Side-chain swaps in an antibody Fv against a Flavobacteriaceae acid protease

Target, the acid protease (possibly one domain of it): MSSLRSLLEDADFTRLSLKKTLTLHYKVLAKINGCTCWLIVDTGASTSCINLDEAENLKMQFSESEIKATGAGASDLQTQISEGNALKLGAWKRTNMSFIVMDLSHVNAGLAQAGEDPIIGILGADVLKQARAVIDYGRNCMYFKM

Starting Fv: VH: QVQLQESGPGLVKPSETLSLTCTVSGFSDTNIIIHWVRQAPGKGLEWLGVIYWDGSSRYNTPFTSRLTISVDTSKNQFSLKLSSVTAADTAVYYCARSISFALLHWGQGTLVTVSS VL: EIVLTQSPDFQSVTPKEKVTITCRASQSVKRFLHWYQQKPDQSPKLLIKHASKLVSGIPSRFSGSGSGTDFTLTINSLEAEDAATYYCQQSNNLPWTFGQGTKLEIK

Co-folded model of the target and the binder:
């Protein structure tokens, strides 16, 4: 009688379609600062990030704050942070979102060799936890709490 | 390959509006971001503002009341209008395209003289 | 607004020598610091992006280093054609800003 979809939608979750990549990852359609992009869904990434080559096209600006990488000689590295971003996935919307901006050119070179489109960014555990995400791999979708 | 060309009148009278066009060619179906930069004779470079492919823009603080940057995507033309000009606005005006937050492609520049 | 201060303002240099130009930011610009060359009556030309990445087509005698607030442009073996004014520019914060310029002349 009850499907997972009807149970979650009755609990004020919104359903988001996922698309499987040639590299067997899942991506979701998003808007960042009103600009449409595809993000890789990665539960193993602690923070969401955007490729440096795409950040300007997404109208990102950088804060004066710095977050240093942990466990990687942080005194020699400065992580680029963009704060105050709007993020929309289907009906789910949030403001004041932060993204790490980093150079993903080597990752995208490997993807190009596999015939895959370059990634714009990664939707990580920070957003997934905030949204109380439920990922349904068998149905190629996920649910975000509204 | 990407080419930018500024055009407009070289002489503008004080209190009038300076109006320039930047025509962009040599690119395929990518969203383009255009900045305007000027250089007074013998002086350094001054950033004026930016416009994104969707028409949104940001201006340098001293210019917010006088500057309008716009785009006509059907013609790949970007326009700059600066109102109420004075002699201090005499400069070479450049349009430049940014890629990954760096100004990679520049037009040749056009001199605008503000003189009575 | 982030102020970029270059040093020196002017330098007269003998060919084949190493030239160093510095740029100091009033606050951190991380690695969003770029270097441009401008010859008389020409447009600026991007040499180095993101502090240290050499732009395609730029001679390898040019290099850049630094992060945060202190940056350096180096010309390892100056050529006569390198006589120009050099500008640093930050793109970490709007408004984007330029240094005041460093003019290099050949002795």
């Amino acid at each position: 009688m009850s499907s997972l979809r009807s149970l979650l939608e009755d609990a004020d979750f919104t359903r988001l379609s996922l698309k499987k990549t040639l590299t067997l990852h899942y991506k979701v359609l998003a808007k960042i600062n009103g600009c449409t992009c595809w993000l890789i869904v990665d539960t193993g990434a602690s923070t969401s990030c955007i490729n440096l080559d795409e950040a300007e096209n997404l109208k990102m600006q950088f804060s004066e704050s710095e977050i240093k990488a942990t466990g990687a000689g942080a005194s020699d590295l400065q992580t680029q942070i963009s704060e105050g971003n709007a993020l929309k996935l289907g009906a789910w919307k949030r403001t004041n979102m932060s993204f790490i901006v980093m150079d993903l050119s080597h990752v995208n070179a490997g993807l190009a060799q596999a015939g895959e489109d370059p990634i714009i960014g990664i939707l990580g555990a920070d957003v997934l936890k905030q949204a109380r995400a439920v990922i349904d791999y068998g149905r190629n979708c996920m649910y975000f709490k509204m | 390959q990407v080419q930018l060309q500024e055009s407009g009148p070289g002489l503008v009278k004080p209190s009038e509006t300076l109006s320039l066009t930047c025509t962009v060619s040599g690119f395929s179906d990518t969203n383009i971001i255009i900045h305007w930069v000027r250089q007074a004779p013998g002086k350094g470079l001054e950033w004026l503002g930016v416009i994104y492919w969707d028409g949104s823009s940001r201006y340098n603080t001293p210019f917010t009341s006088r500057l309008t940057i716009s785009v006509d995507t059907s013609k790949n033309q970007f326009s700059l209008k600066l109102s109420s000009v004075t002699a201090a606005d005499t400069a070479v005006y450049y349009c430049a395209r940014s890629i990954s937050f760096a100004l990679l492609h520049w037009g040749q520049g056009t001199l605008v003289t503000v003189s009575s | 607004e982030i102020v970029l201060t270059q040093s020196p303002d002017f330098q007269s240099v003998t060919p084949k020598e190493k030239v160093t130009i510095t740029c100091r930011a009033s606050q951190s610009v991380k690695r969003f610091l770029h270097w441009y060359q401008q010859k008389p009556d020409q447009s600026p030309k991007l040499l180095i992006k993101h502090a240290s990445k050499l732009v395609s087509g730029i001679p390898s005698r040019f290099s850049g280093s630094g992060s945060g607030t202190d940056f350096t442009l180096t010309i390892n073996s100056l050529e006569a054609e390198d006589a120009a004014t050099y500008y640093c520019q930050q793109s970490n914060n709007l408004p984007w800003t330029f240094g005041q310029g460093t003019k290099l002349e050949i002795k």

Antibody residues carry the prefix H: (heavy) or L: (light), and target residues have none. Numbering is sequential along each chain, with no antibody scheme. All structures were predicted, and the binding outcomes were computed from them rather than measured.

The site comprised a helical stretch from L52 to N57, the following loop with K59 and F62, and a strand bearing Q80. At the start, the heavy chain met D53 and E56 mainly through CDR-H3, and K59 through CDR-H2. CDR-L1 covered L52, F62 and Q80, while L:K53 formed a salt bridge with D103. Each mutant was compared with its parent, the best design up to that point.

1. H:F101->E sharply decreased predicted affinity. In the parent, this CDR-H3 phenylalanine lay against L52, A55, E56 and F62 and made a backbone hydrogen bond to E56. The mutant could not be placed reliably on the target. Glutamate probably suited neither the nonpolar patch nor the negative charge of E56.

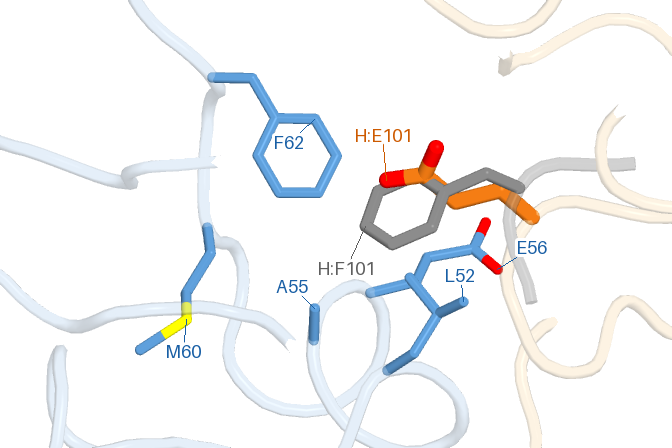
H:F101->E beside L52, A55, E56 and F62, with the old side chain gray, the new one orange and target residues blue. The close-ups each come from a single predicted structure, whose polar contacts are dashed; the text follows the consensus of the predictions, so the two can differ.

2. H:Y52->E was predicted to destabilize the complex greatly. The CDR-H2 tyrosine had rested against K59, and without it the binding mode was uncertain. Although glutamate can pair with lysine, it presumably could not replace the broad surface that a ring offers to lysine's methylene groups.

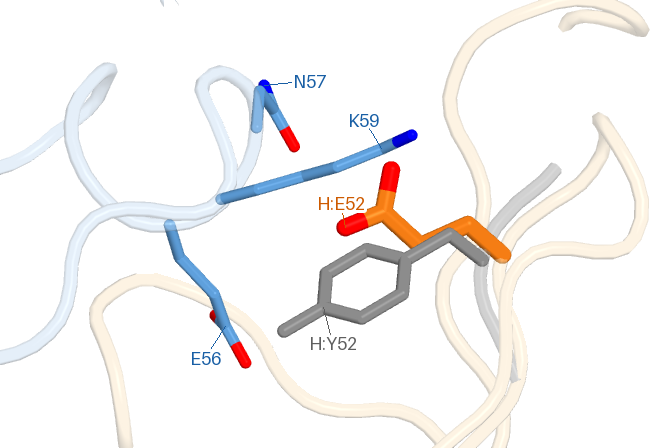
H:Y52->E laid onto the parent's pose, near E56, N57 and K59.

3. With H:S100->F + L:W96->Y, predicted affinity decreased steeply. H:S100 had hydrogen-bonded to D53 and made a backbone hydrogen bond to E56, which L:W96 in CDR-L3 only grazed. No dependable complex emerged. Phenylalanine lacks serine's hydroxyl and needs far more room, but this mutant alone could not separate the two swaps.

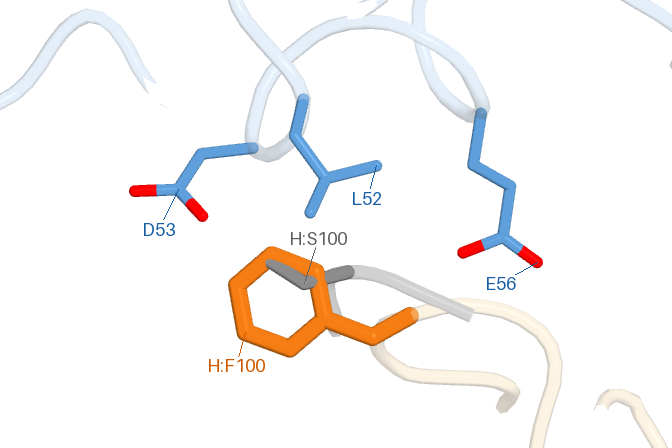
H:S100->F with L52, D53 and E56.

4. L:W96->Y alone left predicted affinity about the same, and the parent was kept. Tyrosine brushed E56 as tryptophan had, and a new contact between L:K30 and E66 brought no clear benefit. This tolerance pointed to H:S100->F as the likely cause of the loss in mutant 3.

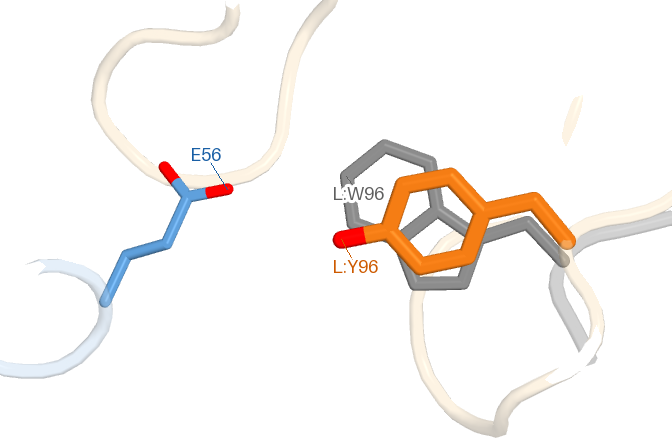
L:W96->Y beside E56.

5. H:S100->N + H:F101->G brought a large decrease in predicted affinity. These neighbors had supplied hydrogen bonds to D53 and E56 and cover for L52, A55 and F62, and the mutant had no well-defined position on the target. Glycine removed the ring and may have loosened the loop, while asparagine's share remained unknown.

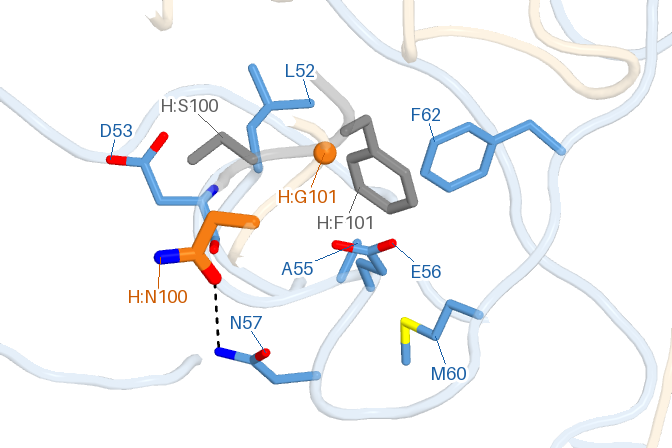
H:S100->N + H:F101->G with L52, D53, A55, E56 and F62.

6. For H:S56->K + L:Q27->Y, the prediction was a strongly destabilized complex. H:S56 had hydrogen-bonded to K59, whereas L:Q27 had no persistent partner. The mutant's contacts could not be assigned with confidence. Repulsion between the new lysine and K59 was a plausible cause, though neither swap was tested alone.

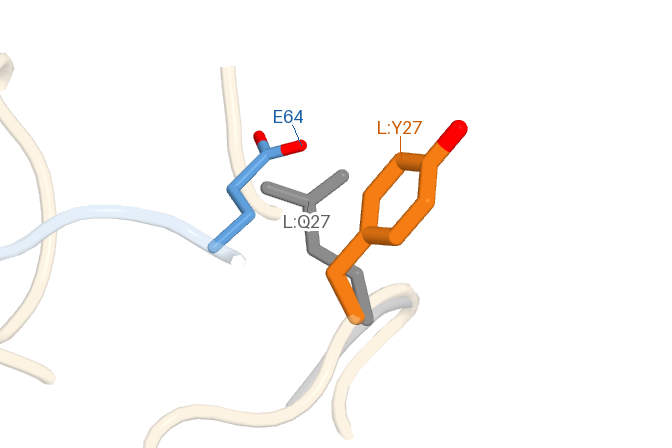
L:Q27->Y laid onto the parent's pose, near E64.

7. L:R31->F + L:F32->L greatly increased predicted affinity, and this mutant became the parent. In CDR-L1, the arginine had scarcely reached Q78, but L:F31 packed against L52, Q78 and T79. The smaller L:L32 kept only F62 of its predecessor's partners, giving up L52 and Q80, and L:N92 gained a hydrogen bond to Q80. In effect the ring moved one position along the loop, where it may have fitted the surface better. The credit belonged to the pair.

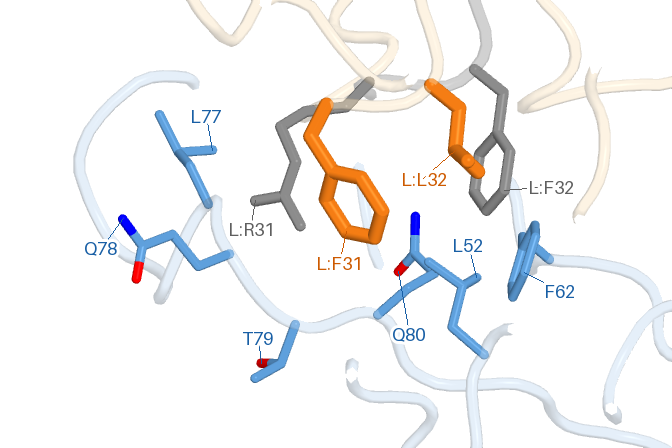
L:R31->F + L:F32->L among L52, F62, Q78, T79 and Q80.

8. H:I33->L made little difference to predicted affinity and was not kept. The CDR-H1 isoleucine had leaned on E56, and leucine reached N57 as well. New hydrogen bonds joined H:H35 to E56 and L:K30 to the S63 backbone, and L:W96 settled against E56. However, H:S100 lost its backbone bond to E56 and L:H50 its contact with L52, so gains and losses apparently balanced.

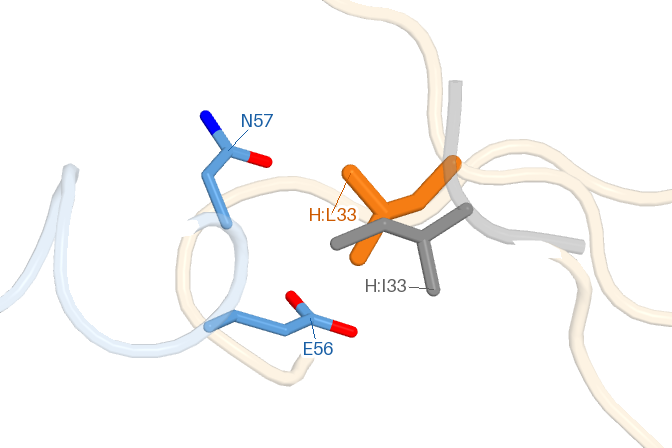
H:I33->L beside E56 and N57.

9. H:S56->D + H:I99->V was predicted to stabilize the complex, and both swaps were carried forward. Where serine had hydrogen-bonded to K59, aspartate lay against it and formed a salt bridge. H:V99, like the isoleucine before it, only skimmed E56. Charge pairing was the likelier explanation and agreed with the loss when lysine occupied H:56, although a contribution from valine could not be excluded.

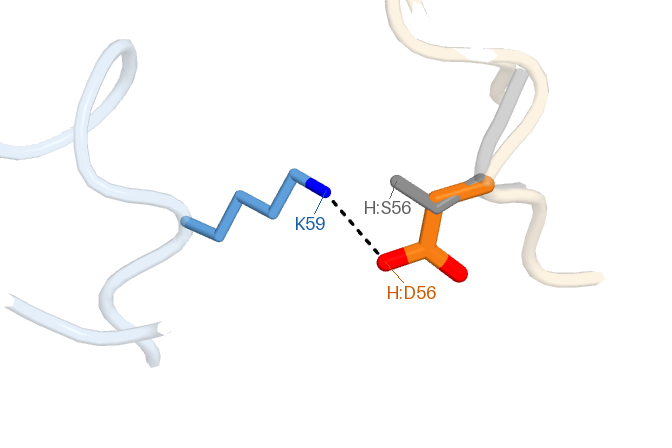
H:S56->D beside K59.

10. Predicted affinity decreased sharply with H:I33->R + H:S98->Y. Both original residues had engaged E56, isoleucine by packing and serine by a hydrogen bond, and the mutant gave no trustworthy arrangement. Arginine might have complemented the glutamate's charge, but two larger side chains probably crowded the space around it.

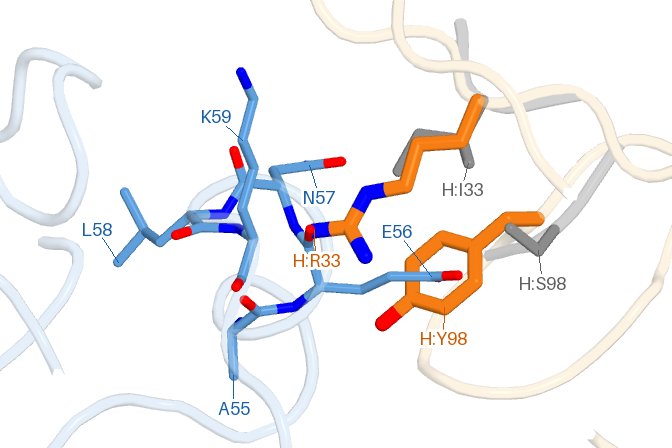
H:I33->R + H:S98->Y laid onto the parent's pose, near E56, N57 and K59.

11. H:S98->M decreased predicted affinity. Methionine still touched E56 but lost serine's hydrogen bond to it. Elsewhere, H:W53 gained contact with K59 and L:S67 with L77, while L:H50 left L52. The added packing seemingly could not repay the cost of depriving a carboxylate of its hydroxyl partner.

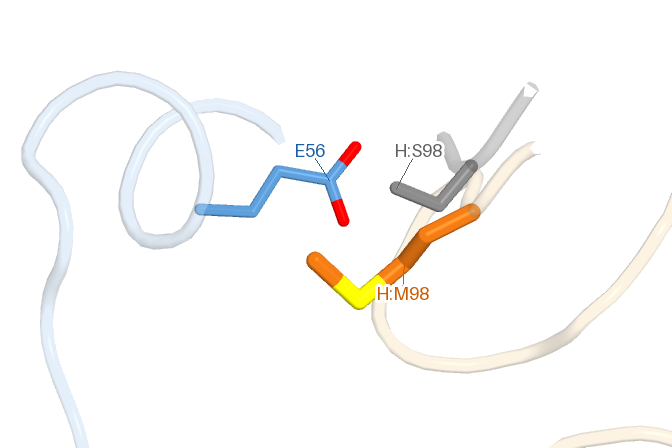
H:S98->M beside E56.

12. With L:K30->S, predicted affinity increased, giving a new parent. Lysine and serine both rested against Q80, so the contacts did not explain the gain. One possibility was that a short, neutral side chain cost less to immobilize and strip of water than a long, charged one.

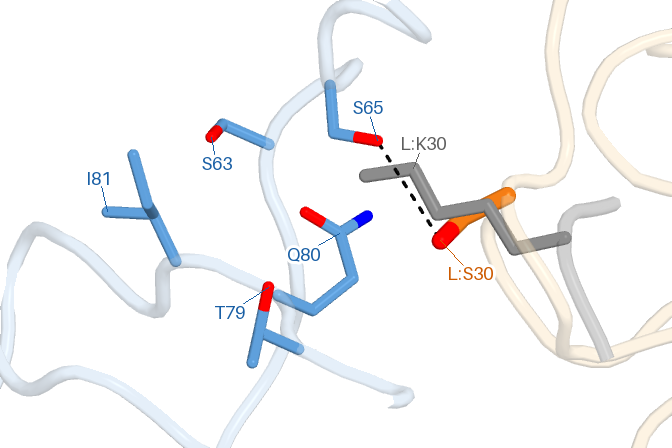
L:K30->S with S63, T79 and Q80.

13. H:I33->V + L:L32->Y was predicted to destabilize the complex severely. Valine only brushed E56 and N57, where isoleucine had packed against E56. Tyrosine added L52 and Q80 to leucine's contact with F62, but L:S30 and L:F31 both lost Q80, and H:W53 lost N57. The larger ring may have displaced its neighbors while the shorter valine left a gap, and either swap could have been responsible.

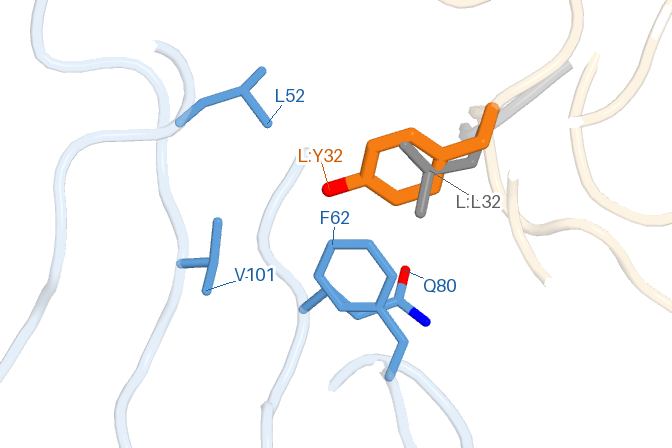
L:L32->Y among L52, F62, Q80 and V101.

14. After H:Y52->F, predicted affinity was essentially unchanged, and the parent stayed. Phenylalanine lay against K59 just as tyrosine had. Together with the glutamate of mutant 2, this suggested that the ring mattered here and its hydroxyl was dispensable.

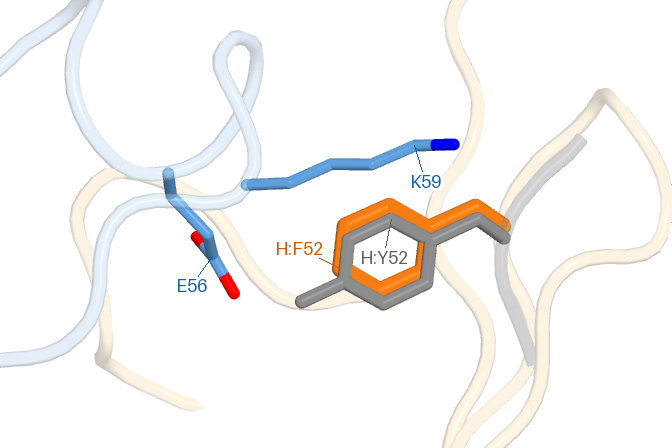
H:Y52->F beside E56 and K59.

15. H:W53->L was predicted to be roughly neutral and was not retained. The CDR-H2 tryptophan had covered C35 and N57, whereas leucine made no lasting contact. H:N31 took up a contact with N57, so either it compensated or the tryptophan had contributed little.

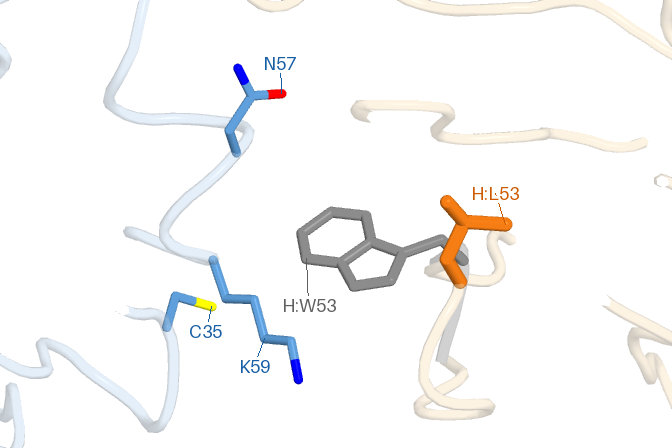
H:W53->L with C35, N57 and K59.

16. A large decrease in predicted affinity followed L:H50->F + L:S91->D. In CDR-L2, phenylalanine preserved histidine's packing against L52 and its backbone hydrogen bond to Q78, and position L:91 remained at the fringe of F62. L:L94 gained contact with Q61, and H:W53 lost C35. These small shifts did not account for the loss. An unpaired charge near the nonpolar F62 may have been costly, but the aspartate was not tested alone.

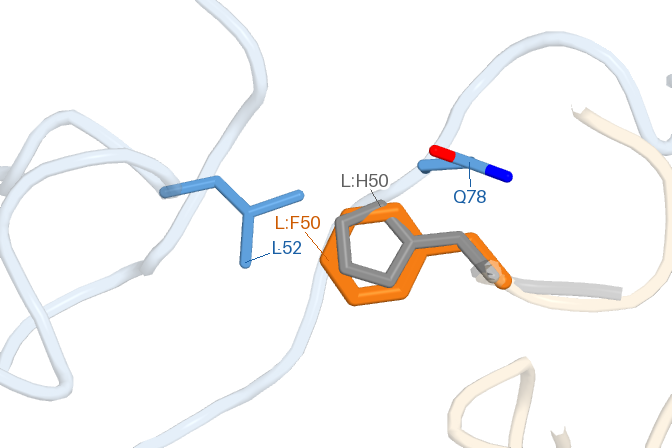
L:H50->F beside L52 and Q78.

17. L:S52->T + L:L94->F left predicted affinity about level, and neither swap was kept. Threonine turned a glancing contact with Q78 into a hydrogen bond, and phenylalanine packed against Q61, which leucine had hardly reached. These contacts may simply have replaced comparable interactions with water.

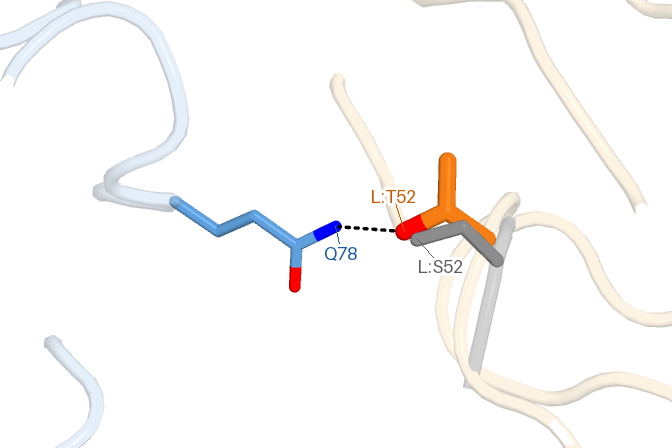
L:S52->T beside Q78.

The best design was mutant 12, which carried H:S56->D + H:I99->V + L:K30->S + L:R31->F + L:F32->L. Its predicted affinity was far above that of the starting Fv, and its interface was modelled with confidence.

Final Fv: VH: QVQLQESGPGLVKPSETLSLTCTVSGFSDTNIIIHWVRQAPGKGLEWLGVIYWDGDSRYNTPFTSRLTISVDTSKNQFSLKLSSVTAADTAVYYCARSVSFALLHWGQGTLVTVSS VL: EIVLTQSPDFQSVTPKEKVTITCRASQSVSFLLHWYQQKPDQSPKLLIKHASKLVSGIPSRFSGSGSGTDFTLTINSLEAEDAATYYCQQSNNLPWTFGQGTKLEIK

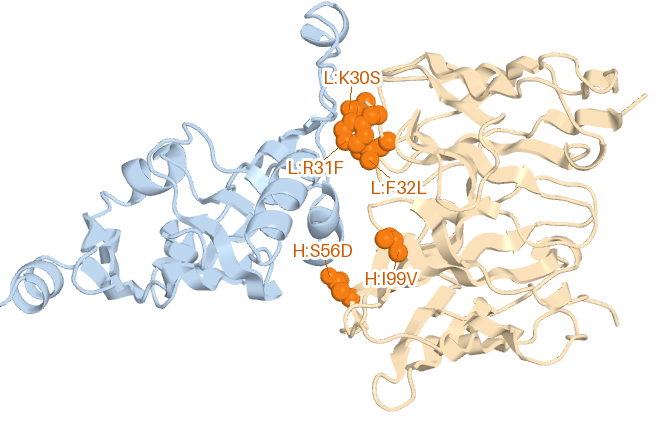
The whole final complex, with the target pale blue, the binder pale orange and side chains that differ from the start as orange spheres.

On the target's helix, the predictions favored a nonpolar ring flanked by small hydrogen-bonding residues. H:F101 covered L52, A55 and F62, while H:S98 and H:S100 bonded to E56 and D53, and either isoleucine or leucine at H:33 packed against E56. K59 was best served by a ring at H:52, tyrosine or phenylalanine, together with the acids H:D54 and H:D56.

In the light chain, they favored serine at L:30 beside Q80, and the pairing of phenylalanine at L:31, across L52 and Q78 to Q80, with leucine at L:32 against F62. L:H50, L:K53 and L:N92 added polar links to Q78, D103 and Q80, though their separate value was untested.

The predictions argued against acids in place of the rings at H:52 and H:101, and against bulk at H:98 and probably H:100. Lysine at H:56, arginine or valine at H:33, tyrosine at L:32 and aspartate at L:91 were suspect only from paired swaps. The swaps tried at H:53, L:52, L:94 and L:96 were tolerated, and extra contacts alone did not ensure higher predicted affinity.